# Side-chain replacements in a minibinder against a TUDOR domain-containing protein

The target was the hypervirulence associated protein TUDOR domain-containing protein from Pseudomonadota.

Target sequence, possibly a single domain: MTKTFKPGDKVAWDTSQGETHGMVKKKLTAPTDIKSHHVAASKDDPQYLVESAKTGAKAAHKPDALTRK

Starting minibinder: SNAAERKRARRLGDKISMTVSDDMLNVEEAEKAGKLSLRQQRILKRLLARLERITRRLYGGDYKNYDAYKRQAQAIAARINRILASN

Here is the predicted structure of the unmutated complex.
């Protein structure tokens, strides 16, 4: 089963600069833009909008990239 | 077949897109922390825009340039990582 999350869930994910901690904001089931960045999400391949706890910066990740904390 | 090649191109586009998403977040964090010069900020924005253009081409089905895009994206990502790690 693919991991699922809800808005408010605390999560962590790995980046080239280290592990980042944040919060799930929204499930993405359709193409979405974060500023100038296109996120190719779909119902068959959903992603999650996450927000860094440190700065509020946003990213999008597939479920398998996120770890519930 | 063209369909198989387009699917392969889309998968590479997805990998690069995840990299862009994280690099944008890390750049924003470094900017907010005052760790980046104006020159570094300008360079990073250009590098991220180049990665974004590569993903658009891959999603648009430009599979004939797959190897070049993969090499370019790896080099660009490495350069972004070096700038961020230097701070």
């Amino acid at each position: 089963m693919t991991k699922t999350f809800k808005p408010g869930d605390k999560v962590a994910w790995d980046t080239s600069q280290g592990e980042t901690h944040g919060m799930v904001k929204k499930k993405l089931t359709a193409p979405t833009d974060i500023k100038s960045h296109h996120v190719a999400a779909s119902k068959d391949d959903p992603q999650y909008l996450v927000e860094s706890a440190k700065t509020g910066a946003k990213a999008a990740h597939k479920p398998d990239a996120l770890t519930r904390k | 077949s063209n369909a198989a090649e387009r699917k392969r191109a889309r998968r590479l586009g997805d990998k690069i897109s995840m990299t862009v998403s994280d690099d944008m977040l890390n750049v924003e964090e470094a900017e907010k922390a005052g760790k980046l010069s104006l020159r570094q900020q300008r360079i990073l924005k250009r590098l991220l825009a180049r990665l974004e253009r590569i993903t658009r081409r891959l999603y648009g089905g430009d599979y004939k340039n797959y190897d070049a895009y993969k090499r370019q994206a790896q080099a660009i990502a490495a350069r972004i990582n070096r700038i961020l790690a230097s701070n």

Every binding outcome, like every structure, came from a prediction of the interface rather than a measurement.

## Round 1: D14E, K32R and N81P

The binder replacements D14E, K32R and N81P ranked far worse than the starting design, which remained the incumbent. E14 kept the salt bridge to target K62, and R32 kept the hydrogen bond to the backbone of target T55. P81 rested against target S16 but lost the asparagine's hydrogen bond to it. Proline may also have strained helix 3, outweighing new bonds from binder S21 and R56, although its effect was not isolated.

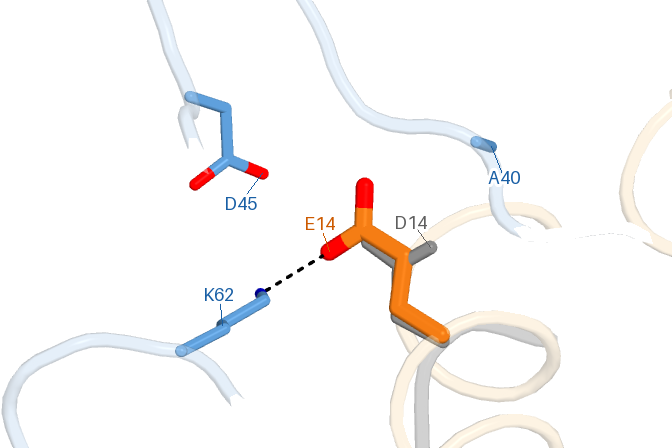
D14E near target A40, D45 and K62, with the old side chain gray, the new one orange and target residues blue. The close-ups each come from a single predicted structure, whose polar contacts are dashed; a bond that most other predictions lack is treated as absent in the text.

## Round 2: L25R

L25R was predicted to destabilize the complex severely. The leucine, on helix 1, had packed against target S52 and A57, whereas the arginine variant could not be placed with confidence. A long, charged side chain probably fitted poorly where a compact nonpolar one had lain.

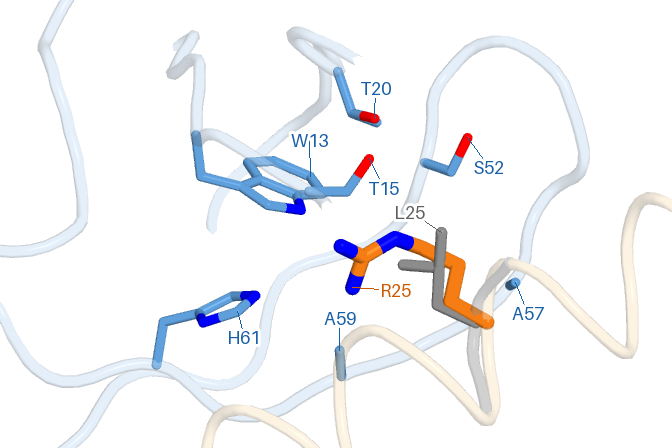
L25R among target W13, S52, A57 and A59.

## Round 3: E29S and L84F

Together, E29S and L84F gave a poorer predicted binder. E29 had hydrogen-bonded to target S52 and leaned on target T55, while serine made only a hydrogen bond to that threonine. On helix 3, F84 met target Q17 as leucine had. Serine's short reach was a plausible cause, though the phenylalanine could have contributed.

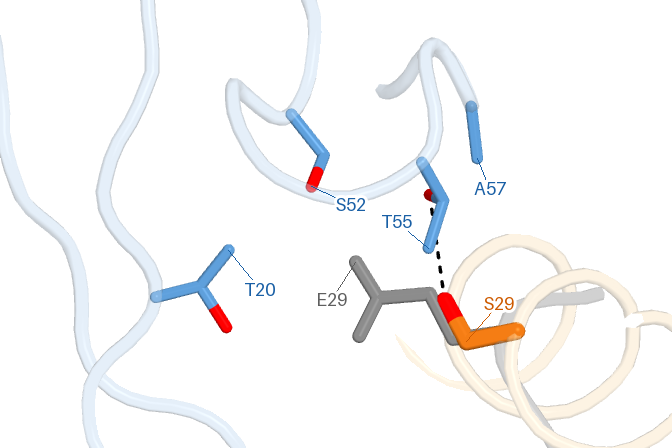
E29S beside target T20, S52, T55 and A57.

## Round 4: M24E

M24E was predicted to diminish binding greatly. Methionine had lain against target K35 and H37, but glutamate only grazed the target stretch from I34 to H37. Binder S21 gained a hydrogen bond to target H37, which apparently could not offset trading that packing for a charge with no firm partner.

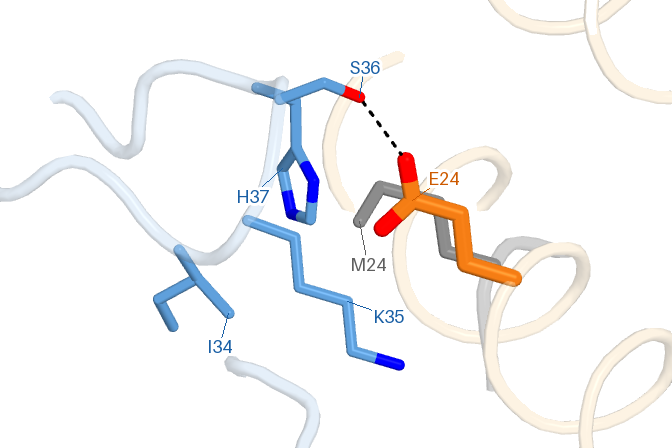
M24E alongside target I34, K35, S36 and H37.

## Round 5: D14M, D23A and K32L

The combination of D14M, D23A and K32L ranked far worse than the incumbent. It yielded no reliable binding mode, so only the old contacts offered clues. D14 had formed a salt bridge with target K62, D23 had brushed target S16, and K32 had bonded to the backbone of target T55. Nonpolar side chains could supply neither the bridge nor the bond, which may explain the decline.

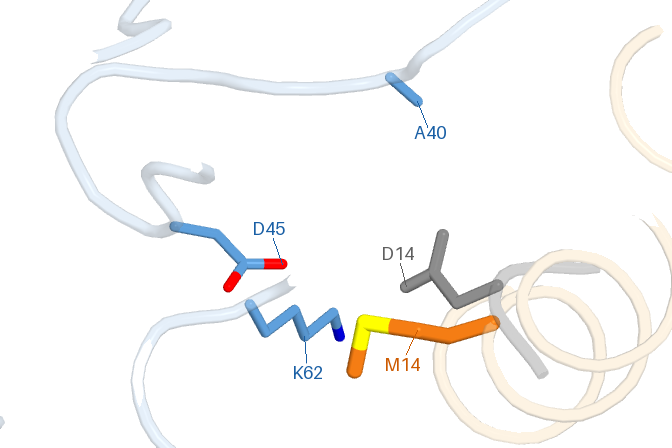
D14M laid onto the incumbent's pose, near target A40, D45 and K62.

## Round 6: M18F, D22E and E28D

Introducing M18F, D22E and E28D was predicted to be very harmful, and the binder's position became uncertain. In the incumbent, M18 packed against target K62, D22 hydrogen-bonded to target W13 and H61, and E28 paired with target K35. All charges were preserved, suggesting a problem of side-chain length or shape somewhere along helix 1.

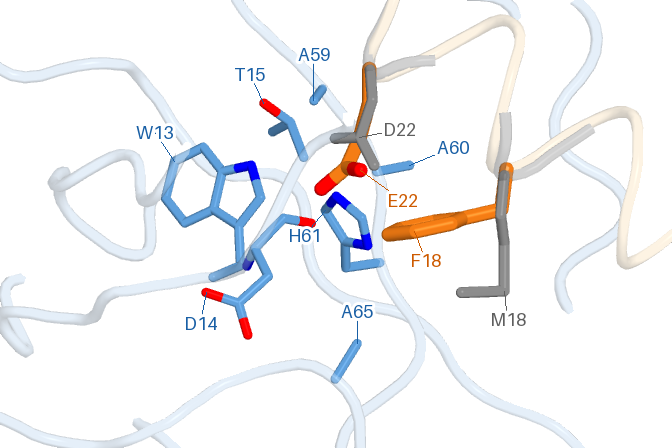
M18F and D22E superposed on the incumbent's pose, with target W13, T15, H61 and A65.

## Round 7: S17Y, E28S and E52L

With S17Y, E28S and E52L, the design was a much poorer predicted binder and lacked a dependable pose. S17 on helix 1 and E52 on helix 2 had both hydrogen-bonded to target H37, and E52 also to the backbone of target H38. Bulky tyrosine and nonpolar leucine may have dismantled this network, while serine could not reproduce the salt bridge from E28 to target K35.

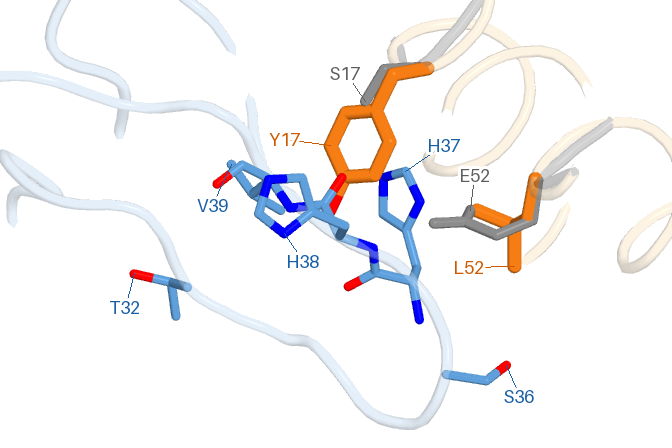
S17Y and E52L laid onto the incumbent's pose, around target S36, H37, H38 and V39.

## Round 8: D22S, M24Q and E29D

D22S, M24Q and E29D were jointly predicted to stabilize the complex, and all three were carried forward. S22 gave up hydrogen bonds to target W13 and H61 but stayed against target T15. Q24 exchanged methionine's packing for a hydrogen bond to the backbone of target I34; unlike glutamate, its neutral amide can donate such bonds. D29 kept the bond to target S52 and added one to target T55.

Elsewhere, binder S21 bonded to target H37, and binder L25 extended its packing to target W13 and K58. Helix 1 may have settled more snugly, but no single replacement could be credited.

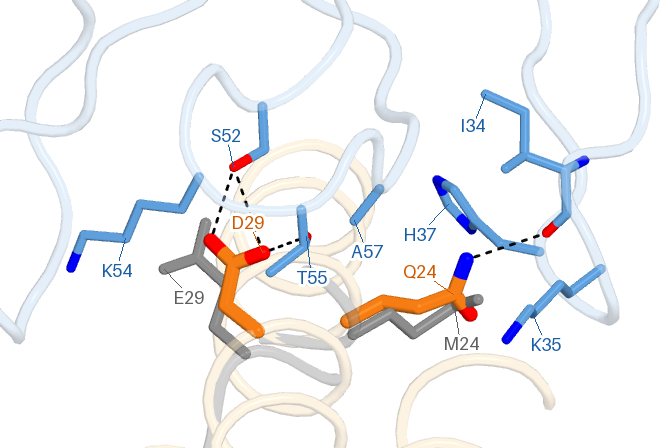
E29D and M24Q with target I34, K35, S52 and T55.

## Round 9: V20A and L84F

Against the new incumbent, V20A with L84F ranked far worse, and no convincing complex emerged. V20 had rested on target H37, and L84 on target Q17. Alanine may have left the histidine poorly supported, but L84F had now appeared in two unfavorable variants and could not be cleared.

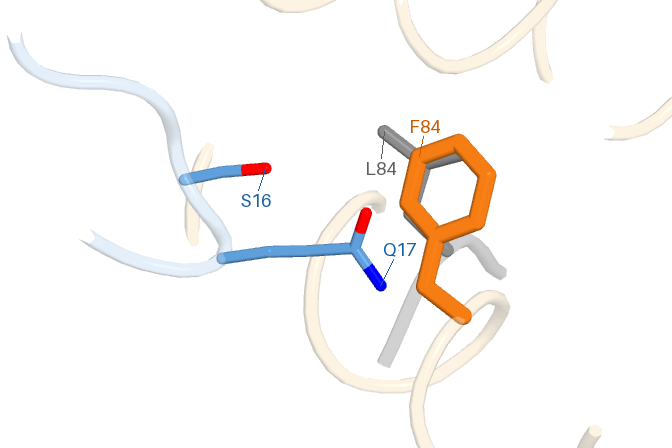
L84F next to target S16 and Q17.

## Round 10: M18T and A85Q

The pair M18T and A85Q was predicted to diminish binding sharply. M18 had contacted target K62, and the backbone of A85 had bonded to target Q17; the new contacts could not be established. Threonine's β-branched side chain is less suited to a helix than methionine, offering one possible explanation.

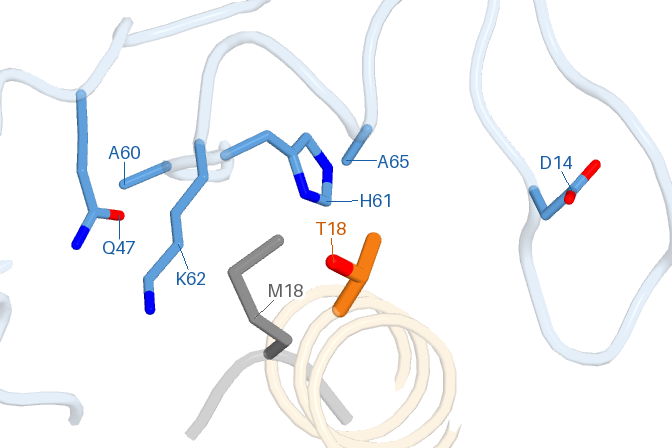
M18T near target A60, H61, K62 and A65.

## Round 11: S21Q

S21Q alone produced a far poorer predicted binder, with no trustworthy placement. From helix 1, serine had linked target H37 and the backbone of target A60 through hydrogen bonds. Glutamine can also form such bonds, so its greater size was the likelier difficulty.

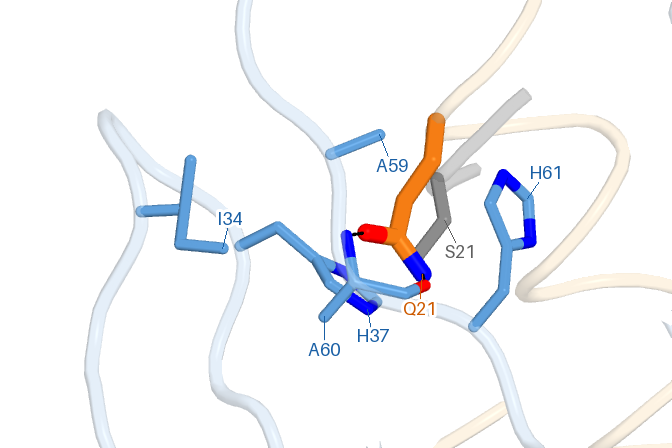
S21Q among target I34, H37, A59, A60 and H61.

## Round 12: Q40E

Q40E was predicted to be harmless, ranking about level with the incumbent, and was not retained. Neither side chain at this helix 2 position made a lasting contact with the target, which presumably explained why the added charge mattered so little.

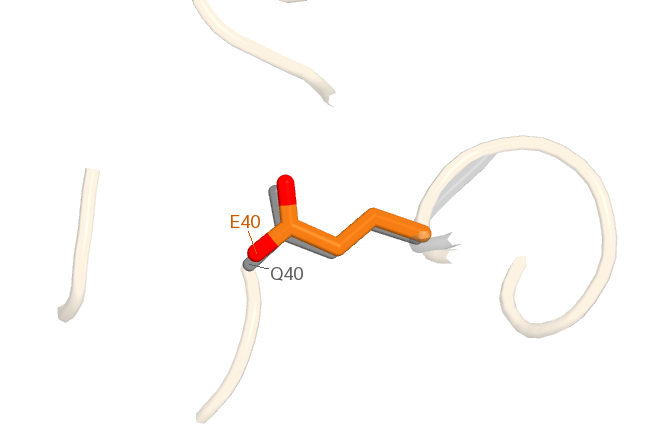
Q40E, with no target residue close enough to be drawn.

## Round 13: R56V

R56V, also on helix 2, was predicted to destabilize the complex greatly and left its geometry unresolved. The arginine had no persistent target contact in the incumbent, so the contacts did not explain this result. Lost positive charge or valine's weaker helix preference might have been involved.

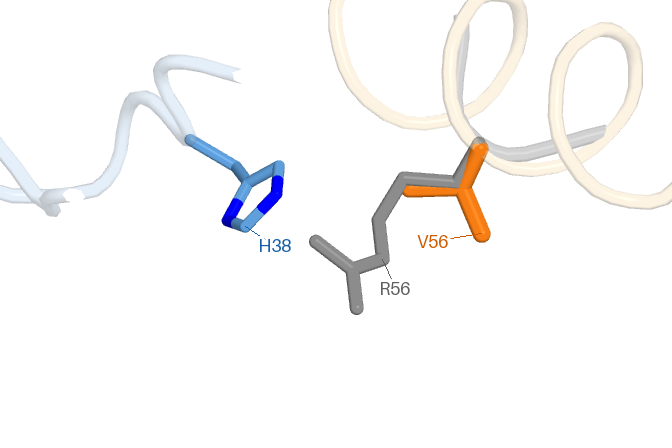
R56V superposed on the incumbent's pose, near target H38.

## Round 14: L25E, D29E and K32Q

The variant carrying L25E, D29E and K32Q ranked far worse. Leucine had spanned target W13, S52, A57, K58 and A59, whereas E25 engaged only the tryptophan, through packing and a hydrogen bond. E29 traded its hydrogen bonds to target S52 and T55 for a salt bridge with target K54. Q32 still bonded to the backbone of target T55, but binder Q24 lost its bond to target I34. The shrunken packing at position 25 was a likely contributor.

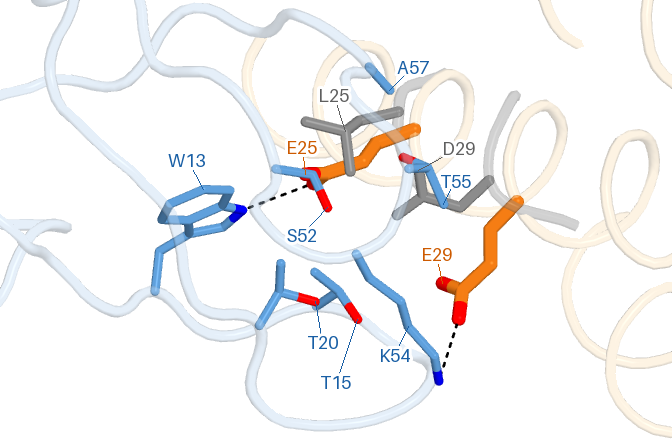
L25E and D29E facing target W13, S52, K54, T55 and A57.

## Round 15: L25S

By itself, L25S was predicted to be very harmful, and the binder could not be positioned reliably. Serine was probably too small and polar to cover the target patch around W13, A57 and A59. Together with the arginine and glutamate variants, this suggested a need for nonpolar bulk at position 25.

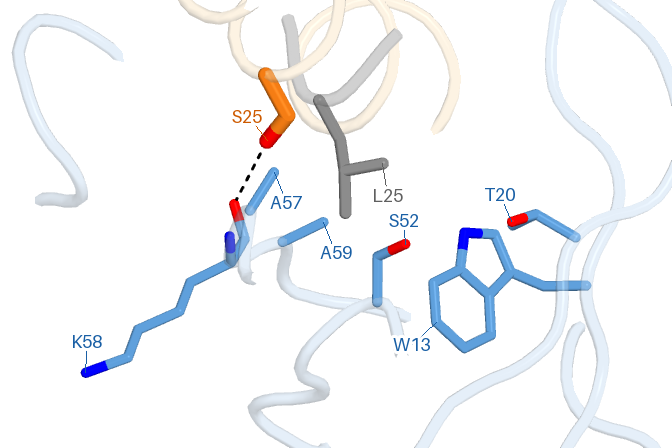
L25S with target W13, S52, A57, K58 and A59.

## Round 16: N81S

N81S was predicted to boost binding and became part of the incumbent. On helix 3, asparagine had touched and hydrogen-bonded to target S16. Serine engaged the neighboring target Q17 instead, with both backbone and side-chain hydrogen bonding. The smaller polar residue may have fitted this target loop better while keeping the backbone amide hydrogen that proline lacked.

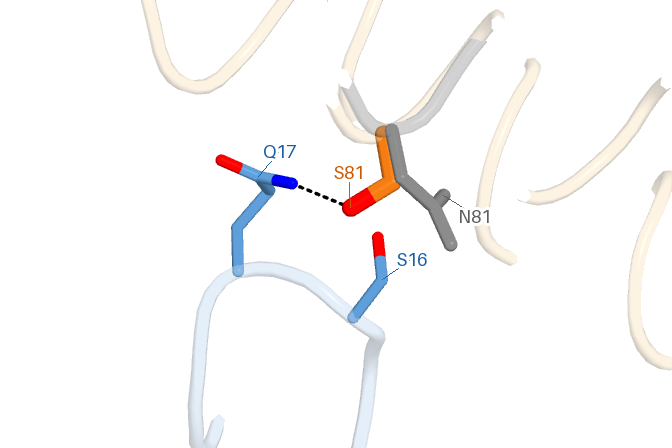
N81S beside target S16 and Q17.

## Round 17: M18Q and T55Y

The binder replacements M18Q and T55Y gave a better predicted binder, and both were kept. Q18 only skimmed target H61, K62 and A65, giving up methionine's packing on the lysine. On helix 2, threonine had made no stable contact, but Y55 reached across to lie against target H37 and bond to the backbone of target H38. Binder R56 also gained a bond to the backbone of target S36. These additions plausibly accounted for the gain, although neither replacement was tried alone.

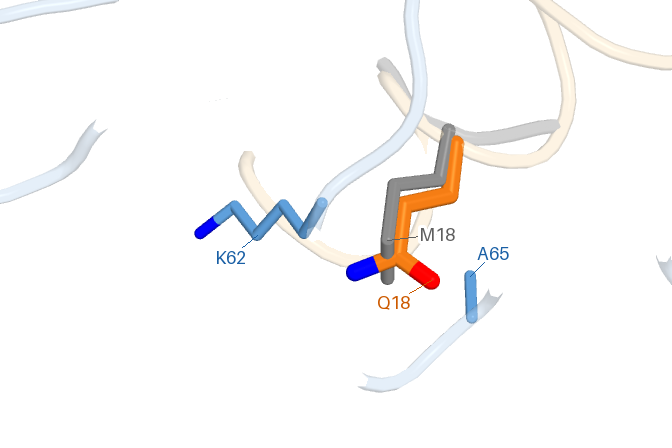
M18Q near target K62 and A65.

## Round 18: S17L

S17L ranked far worse than the updated incumbent and gave no well-defined complex. Serine had held target H37 through backbone and side-chain hydrogen bonds. Leucine removed the hydroxyl and, like the earlier tyrosine, probably crowded a site suited to a small residue.

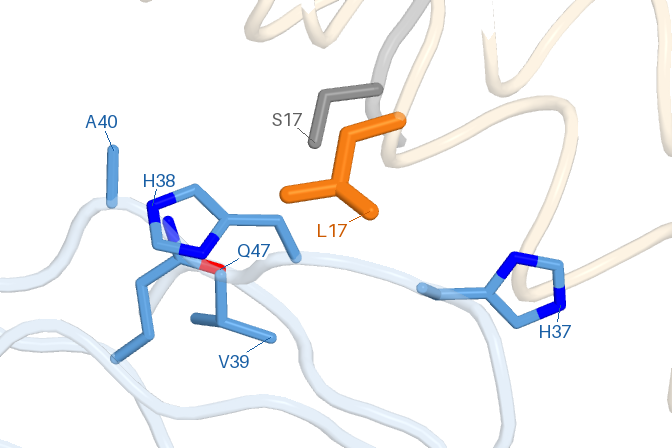
S17L next to target H37, H38, V39 and A40.

## Round 19: V20R

V20R was predicted to destabilize the complex substantially and was not kept. Arginine preserved valine's packing on target H37 and added a bond to the backbone of target K35, while binder Q24, N26 and K32 also gained contacts. However, binder S17 lost its backbone hydrogen bond to target H37, and binder S21 lost its bond to the same histidine. The large side chain may have disturbed interactions worth more than those it created.

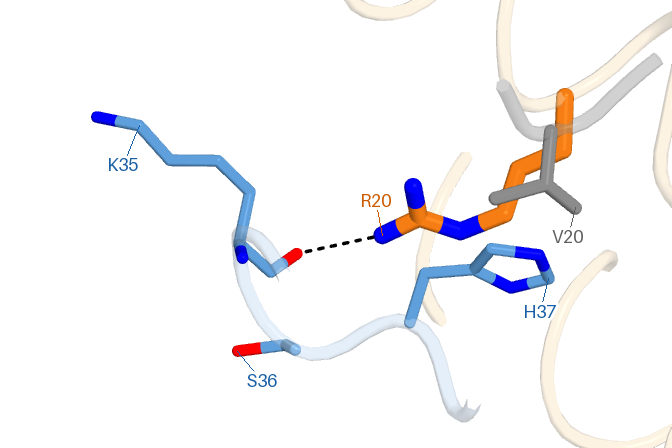
V20R alongside target K35, S36 and H37.

## The design with M18Q, D22S, M24Q, E29D, T55Y and N81S

The best design overall was the incumbent from round 17, which also carried the replacements from rounds 8 and 16. It ranked far better than the starting design, and its interface was predicted with confidence.

Final sequence: SNAAERKRARRLGDKISQTVSSDQLNVEDAEKAGKLSLRQQRILKRLLARLERIYRRLYGGDYKNYDAYKRQAQAIAARISRILASN

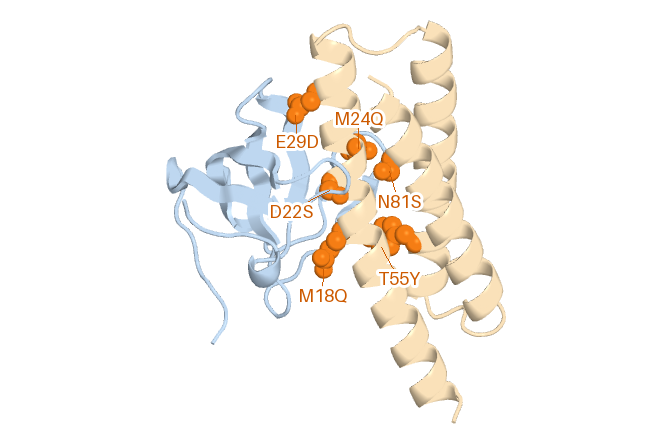
The whole final complex, with the target pale blue, the binder pale orange and side chains that differ from the start as orange spheres.

## What the predictions favored

The predictions favored a binder that surrounded target H37. Helix 1 did so with small hydroxyl side chains at S17 and S21 and a compact nonpolar one at V20. From helix 2, the carboxylate of E52 and the aromatic Y55 engaged both that histidine and the backbone of target H38, while R56 bonded to the backbone of target S36.

A second anchor was binder L25, whose nonpolar bulk covered target W13, S52 and A57 to A59. Around it, the favored binder had a small S22, a neutral Q24 bonding to the backbone of target I34, and a short acidic D29 bonding to target S52 and T55. Binder D14 and E28 paired with target K62 and K35, respectively, although neither was varied alone. On helix 3, a serine at position 81 suited target Q17.

The predictions argued against large side chains at binder positions 17, 20 and 21, charged or small polar residues at 25, glutamate at 24 and valine at 56. Proline at 81 and phenylalanine at 84 were suspect, but only from combined replacements. Additional contacts appeared to be a poor trade when they cost the hydrogen bonds to target H37 or the packing of binder L25.